A proline sits at the tip of a strand in the target, a bacterial DUF3224 domain-containing protein, just where the binding site runs into a loop. The binder is a helical miniprotein of 94 residues.

Target sequence: MTRIATGTFDVQLTPQPATPGHEASQVGRMAISKRFHGDLAGTSLGEMLAHRTEVAGSAGYVAMEHVEATLAGREGSFVLMHTGEMNRGQPTLTVQVVPDSGTGGLTGLSGRLSIDIRDGRHFYELAYELT

Starting binder: MTKKEAKKFFKKLKKAVKKAKKEGLKISKKQEKQLDKGFDKYIDQYEEQGPPITPKIVVQFVYDSLFNSALYDGTPDYLENVKILKKILKEFEQ

Folding the sequences together gives this model.
Amino acid sequence: MTRIATGTFDVQLTPQPATPGHEASQVGRMAISKRFHGDLAGTSLGEMLAHRTEVAGSAGYVAMEHVEATLAGREGSFVLMHTGEMNRGQPTLTVQVVPDSGTGGLTGLSGRLSIDIRDGRHFYELAYELT
Amino acid sequence: MTKKEAKKFFKKLKKAVKKAKKEGLKISKKQEKQLDKGFDKYIDQYEEQGPPITPKIVVQFVYDSLFNSALYDGTPDYLENVKILKKILKEFEQ
Repeated sequence: MTRIATGTFDVQLTPQPATPGHEASQVGRMAISKRFHGDLAGTSLGEMLAHRTEVAGSAGYVAMEHVEATLAGREGSFVLMHTGEMNRGQPTLTVQVVPDSGTGGLTGLSGRLSIDIRDGRHFYELAYELT
Repeated sequence: MTKKEAKKFFKKLKKAVKKAKKEGLKISKKQEKQLDKGFDKYIDQYEEQGPPITPKIVVQFVYDSLFNSALYDGTPDYLENVKILKKILKEFEQ
């Protein structure tokens, strides 16, 4: 049975230096920090790897973030994994709960998260199951 | 370059980005603030790691801060911002 959690989040992305010796990789590194509000209430810390191409508006990123939160009254943690792309200006984003990453009251959590940005605010919708 | 020289170079680059708002660059006050907050830590980490600090690394920091945030957010003005940023940042690369 799929359930829906909604709310907003604040996010900070902070560039990180390349791993020593990997300066020529052409892969950017960002630290992620979020605070979630609403049905999912808590915080996350994560890492993002990104690359832009020579074609304007074409780029991609992957990320992982560990969330410690209450989800609809259940306390626990889980990991989100991201794949994002921009294809000559057209964005596509997939965010999923890493299998079996849920702990505590969130054990058995699975789901997908969508993000909608309006007026600089980040709105999320988490479609999830607990099994 | 030294850490002091990198900070001076970063200030010049920030002025160019702010002037680009007249050319249609749409960045939020939050994005500008995050740019300032992150730079000192980024350069300190580079200094500690040992690779030379270069103008390219400073330009990369600005691009990653503004571009990757827009990529992550899917900002509606993304494509136009990328065009403007690429033009500005190219002038500062060596």

Every structure and binding effect here is computed rather than measured. Each mutant carries substitutions in the binder and is compared with the reference, the best design so far.

## P51R

P51, in a binder loop, only grazes target E23. What does P51R do to binding?

It strengthens predicted binding, and this mutant becomes the reference. The arginine forms a salt bridge with target E23, hydrogen-bonds to the backbone of target A18 and lies against target P20. Its reach and positive charge probably suit this loop.

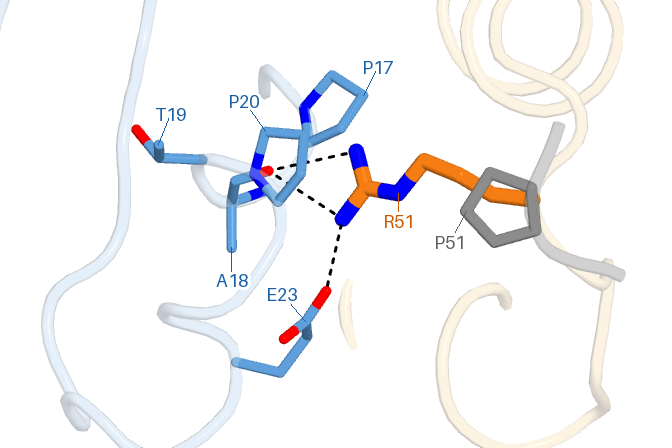
P51R, with the old side chain in gray, the new in orange, and target residues including A18, P20 and E23 in blue. Each close-up shows one of several predicted models, with close polar atoms joined by dashes; the text follows the consensus of the predictions, so the two can differ.

## Q45F

Q45, in the binder's third helix, hydrogen-bonds to target Q16 and rests on target P17. Would Q45F bind better or worse than the reference?

Worse, by prediction. Phenylalanine keeps the proline contact but cannot form the hydrogen bond, and binder D73 loses its bond to target H122. A flexible, polar side chain may fit better here.

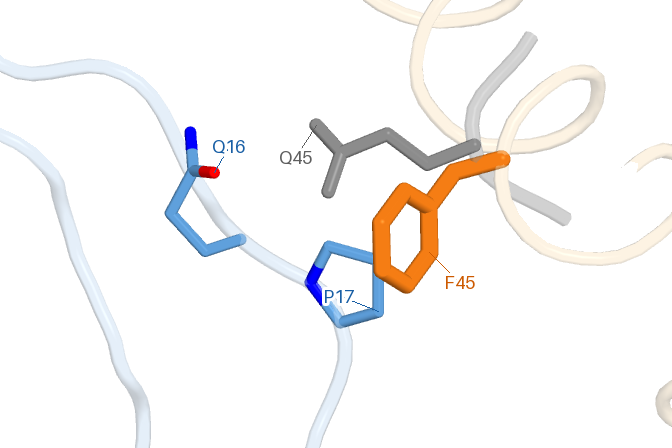
Q45F beside target Q16 and P17.

## G38D

Binder loop residue G38 scarcely reaches target T14. Is G38D predicted to be the better binder?

No, it is predicted to be comparable and is not kept. Aspartate meets target T14 and P15, but contacts with target Q12 and Q16 disappear elsewhere, perhaps offsetting the gain.

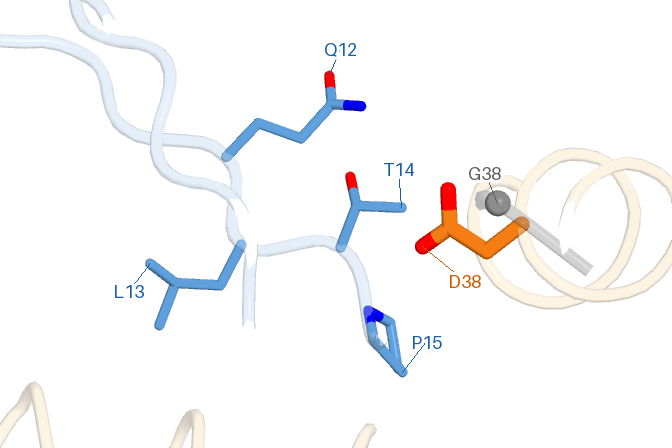
G38D near target T14 and P15.

## F61Y

F61, in the binder's fourth helix, sits against target P15. Does F61Y disrupt association?

No, modelled association is essentially unaffected, and the reference stands. Tyrosine covers the same proline, suggesting that either aromatic ring serves.

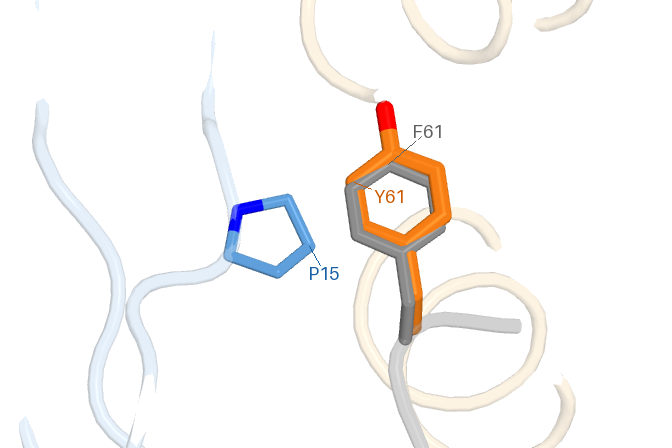
F61Y with target P15.

## Y42V

Y42, in the binder's third helix, lies across target P15, Q16 and P17. Is Y42V a stronger binder?

No, it is predicted to be far weaker. Valine hardly reaches those residues. Aromatic rings stack well on prolines, and a short, branched side chain probably cannot replace that broad face.

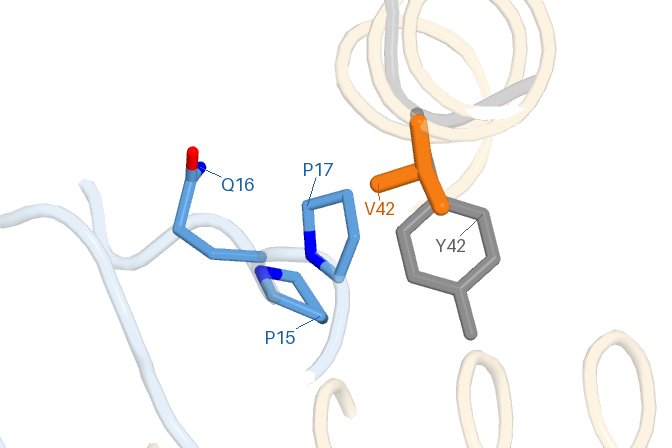
Y42V beside target P15, Q16 and P17.

## S69E

S69, in the binder's fourth helix, brushes target L13. What does S69E do to binding?

Nothing notable; predicted binding holds steady, and serine stays. Glutamate also just brushes the leucine, apparently finding no partner for its charge.

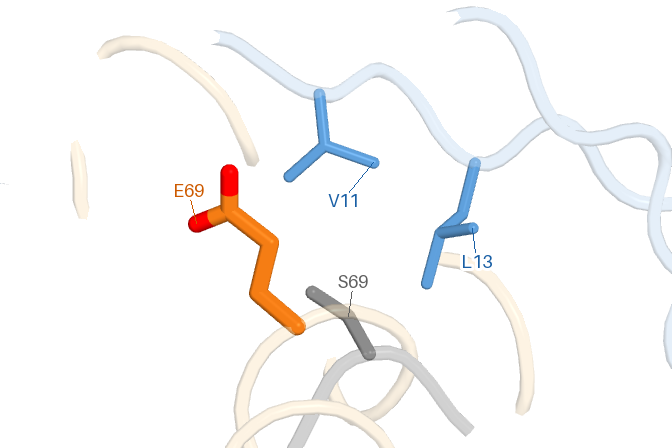
S69E near target V11 and L13.

## G74R

Binder loop residue G74 makes only glancing contact with target M86 and P91. Would G74R bind better or worse than the reference?

Better, in the model, so it is carried forward. Arginine lies along target P91 and I117 and hydrogen-bonds to the backbone of target I115. In this background, it plausibly helps by reaching surface that glycine cannot.

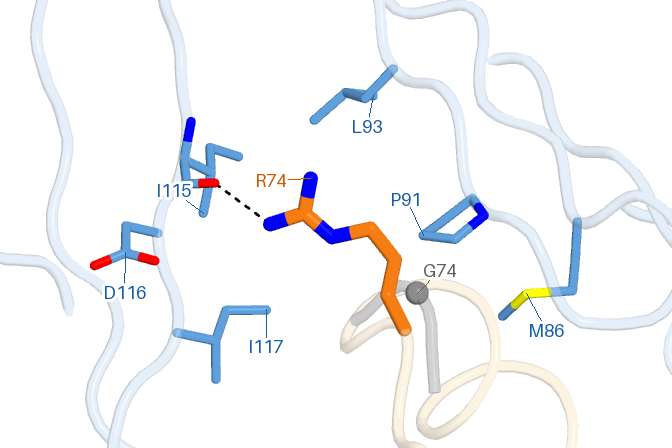
G74R among target P91, I115 and I117.

## R51L and L79I

Binder R51 engages target A18, P20 and E23, while L79, in the binder's fifth helix, touches target A56. Is the R51L and L79I mutant predicted to be the better binder?

No, it is predicted to be far worse. Leucine retains only the target P20 contact, and isoleucine meets target G57 and G89. The lost salt bridge and hydrogen bond are likely costs, though either substitution could contribute.

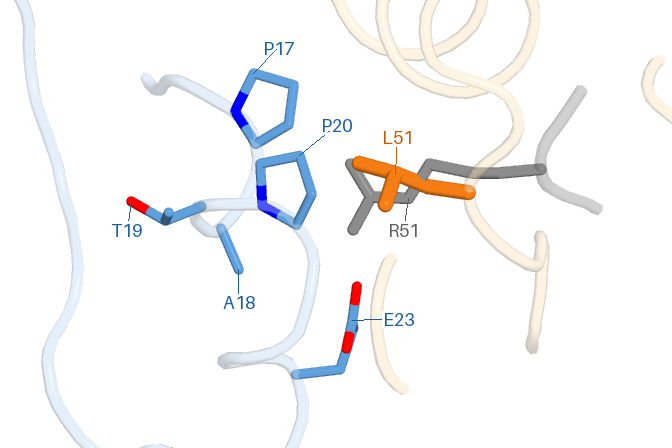
R51L beside target A18, P20 and E23.

## Q45K

Binder Q45 contacts target Q16 and P17. Does Q45K disrupt association?

No, computed association is about the same, and glutamine stays. Lysine preserves both the hydrogen bond and the proline contact, consistent with a preference for long, polar side chains.

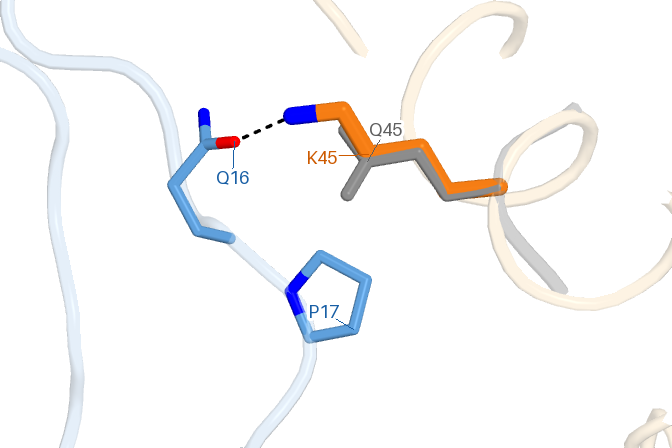
Q45K with target Q16 and P17.

## Y42L and D73A

Binder Y42 covers target P15 through P17, and D73, in the binder's fourth helix, hydrogen-bonds to target H122. Do Y42L and D73A make a stronger binder?

No, a much weaker one is predicted. Leucine touches only target P17, and alanine loses the hydrogen bond. The pose shifts, taking binder Y46 off target P17 and binder R51 off target A18 and P20. Both substitutions may loosen the fit.

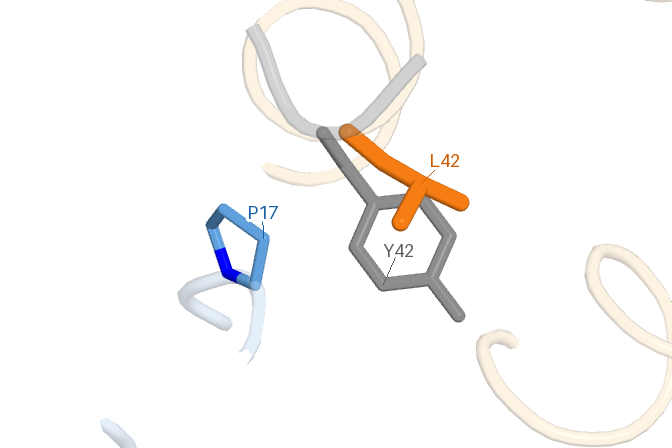
Y42L near target P17, with the old binder overlaid on the new pose.

## S65T and R74G

S65, in the binder's fourth helix, skims target P15, while binder R74 reaches target P91, I115 and I117. What do S65T and R74G do to binding?

They greatly weaken predicted binding. Threonine still only skims the proline, glycine gives up nearly all of arginine's contacts, and binder L71 leaves target G60. The cause could be the missing arginine, threonine's branching within a helix, or both.

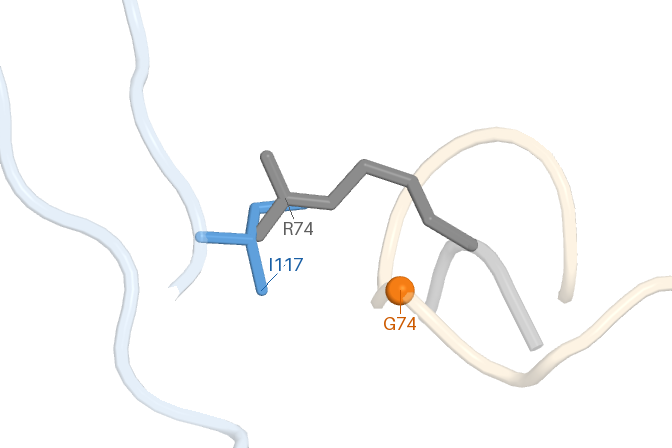
R74G near target I117, with the old binder overlaid on the new pose.

## Y42R

The ring of binder Y42 spans target P15, Q16 and P17. Would Y42R bind better or worse than the reference?

Far worse, by prediction. No reliable pose emerges, so new contacts cannot be described. As with valine, losing the aromatic face is a reasonable explanation.

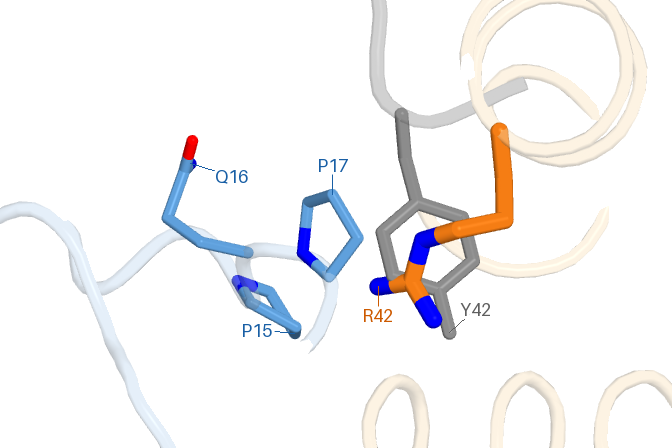
Y42R with target P15, Q16 and P17.

## F67L and L79A

F67, in the binder's fourth helix, has no consistent target contact in the reference, and binder L79 rests on target A56. Is the F67L and L79A mutant predicted to be the better binder?

Yes, it is predicted better and becomes the reference. Leucine settles against target R52, which also gains a salt bridge from binder D64 and a hydrogen bond from binder N68. Alanine only grazes target A56 and G57. Smaller side chains may let their neighbours engage, but neither substitution can be credited alone.

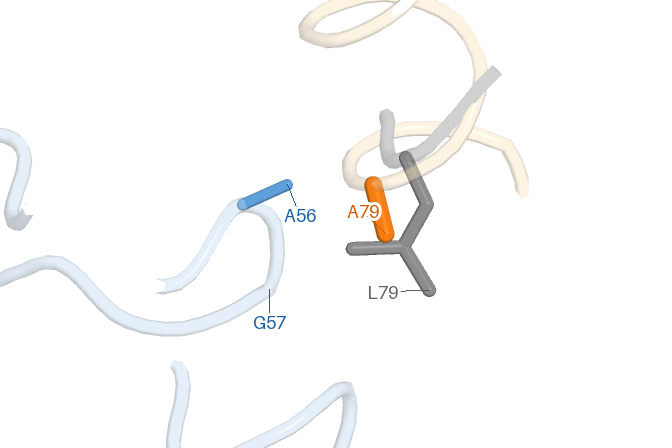
L79A beside target A56 and G57.

## Y78S

Y78, in the binder's fifth helix, covers target G57, A59 and M86. Does Y78S disrupt association?

Yes, modelled association weakens. Serine makes no lasting contact, and binder D64 and N68 lose their polar links to target R52. It is probably too small to cover this largely nonpolar patch.

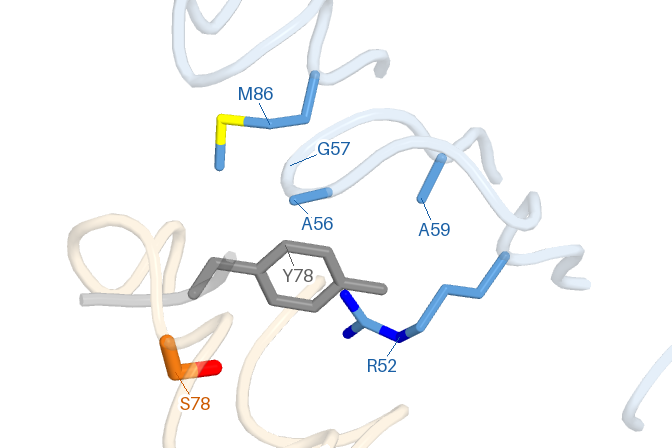
Y78S near target R52, G57, A59 and M86.

## R51L and S69E

Binder R51 holds target A18, P20 and E23, while binder S69 lightly touches target L13 and M30. Do R51L and S69E make a stronger binder?

No, a weaker one is expected. Glutamate now rests on target L13, but leucine keeps only target P20. Since S69E alone is neutral in an earlier background, the loss of arginine's polar contacts is the likelier cause.

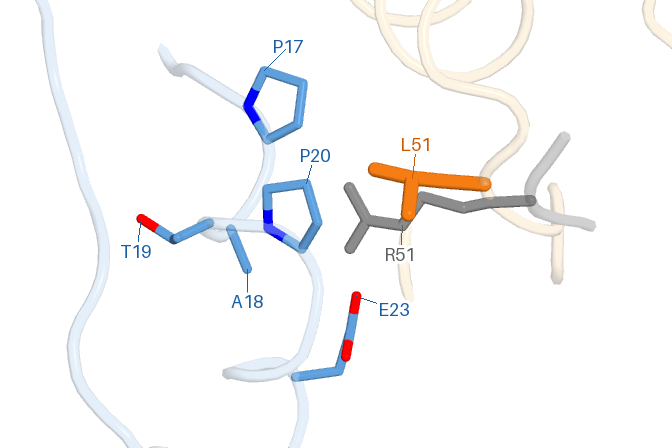
R51L with target A18, P20 and E23.

## Y78R

Binder Y78 lies over target G57, A59 and M86. What does Y78R do to binding?

It weakens predicted binding. Like serine, arginine finds no stable contact, and the same links to target R52 disappear. Length alone apparently cannot replace the ring.

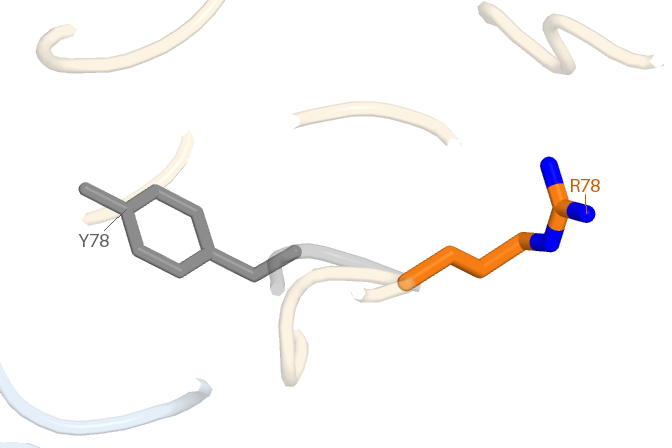
Y78R, with the old binder overlaid on the new pose and no target residue close enough to draw.

## R74G

Binder R74 now lies against target P91 and L93 and hydrogen-bonds to the backbone of target I115. Would R74G alone bind better or worse than the reference?

Neither; predicted binding is about the same, and arginine stays. Glycine merely brushes target M86 and P91, so the contacts do not explain this tolerance. Arginine's value may depend on the background, and its removal need not account for the large loss seen alongside S65T.

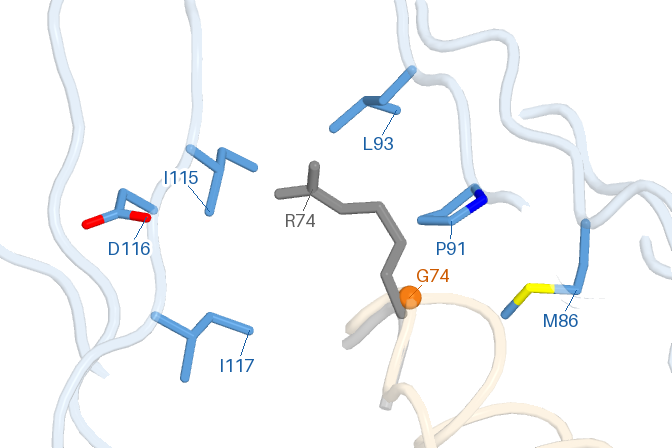
R74G among target M86, P91, L93 and I115.

## G50K and Y72E

Binder loop residue G50 has no regular target contact. Y72, in the binder's fourth helix, nestles among target V11, L13, M48, Y61 and H82 and hydrogen-bonds to target K34. Is the G50K and Y72E mutant predicted to be the better binder?

No, it is predicted to be far worse. Lysine finds no steady partner, and glutamate retains only target L13. Placing a charge in a mostly hydrophobic pocket is the probable cause, although the substitutions are not tested separately.

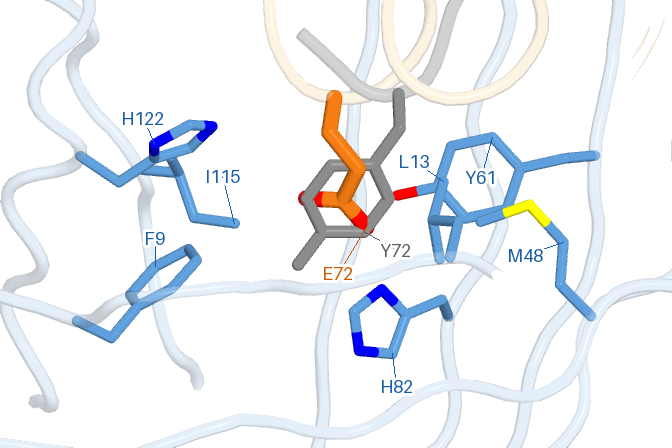
Y72E among target L13, M48, Y61 and H82.

## What the target wants

The best design of the series carries P51R, F67L, G74R and L79A and is predicted to bind far better than the start.

Final binder: MTKKEAKKFFKKLKKAVKKAKKEGLKISKKQEKQLDKGFDKYIDQYEEQGRPITPKIVVQFVYDSLLNSALYDRTPDYAENVKILKKILKEFEQ

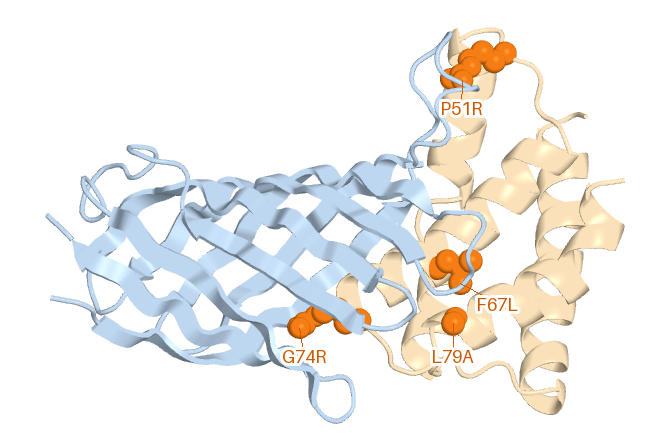
The final complex, with the target in pale blue, the binder in pale orange and side chains that differ from the start as orange spheres.

The predictions favor aromatic side chains at three binder positions: Y42 across target P15 through P17, Y78 over target G57, A59 and M86, and, judging from a double mutant, Y72 in the pocket beside target K34. They also favor arginine at binder position 51, pairing with target E23, and the smaller combination of binder L67 and A79, with which binder D64 and N68 engage target R52. Binder R74 helps in one background but is dispensable in another.

The model tolerates aspartate at binder position 38, lysine at 45, tyrosine at 61 and glutamate at 69. It argues against phenylalanine at 45, leucine at 51, and small or charged replacements for the three tyrosines.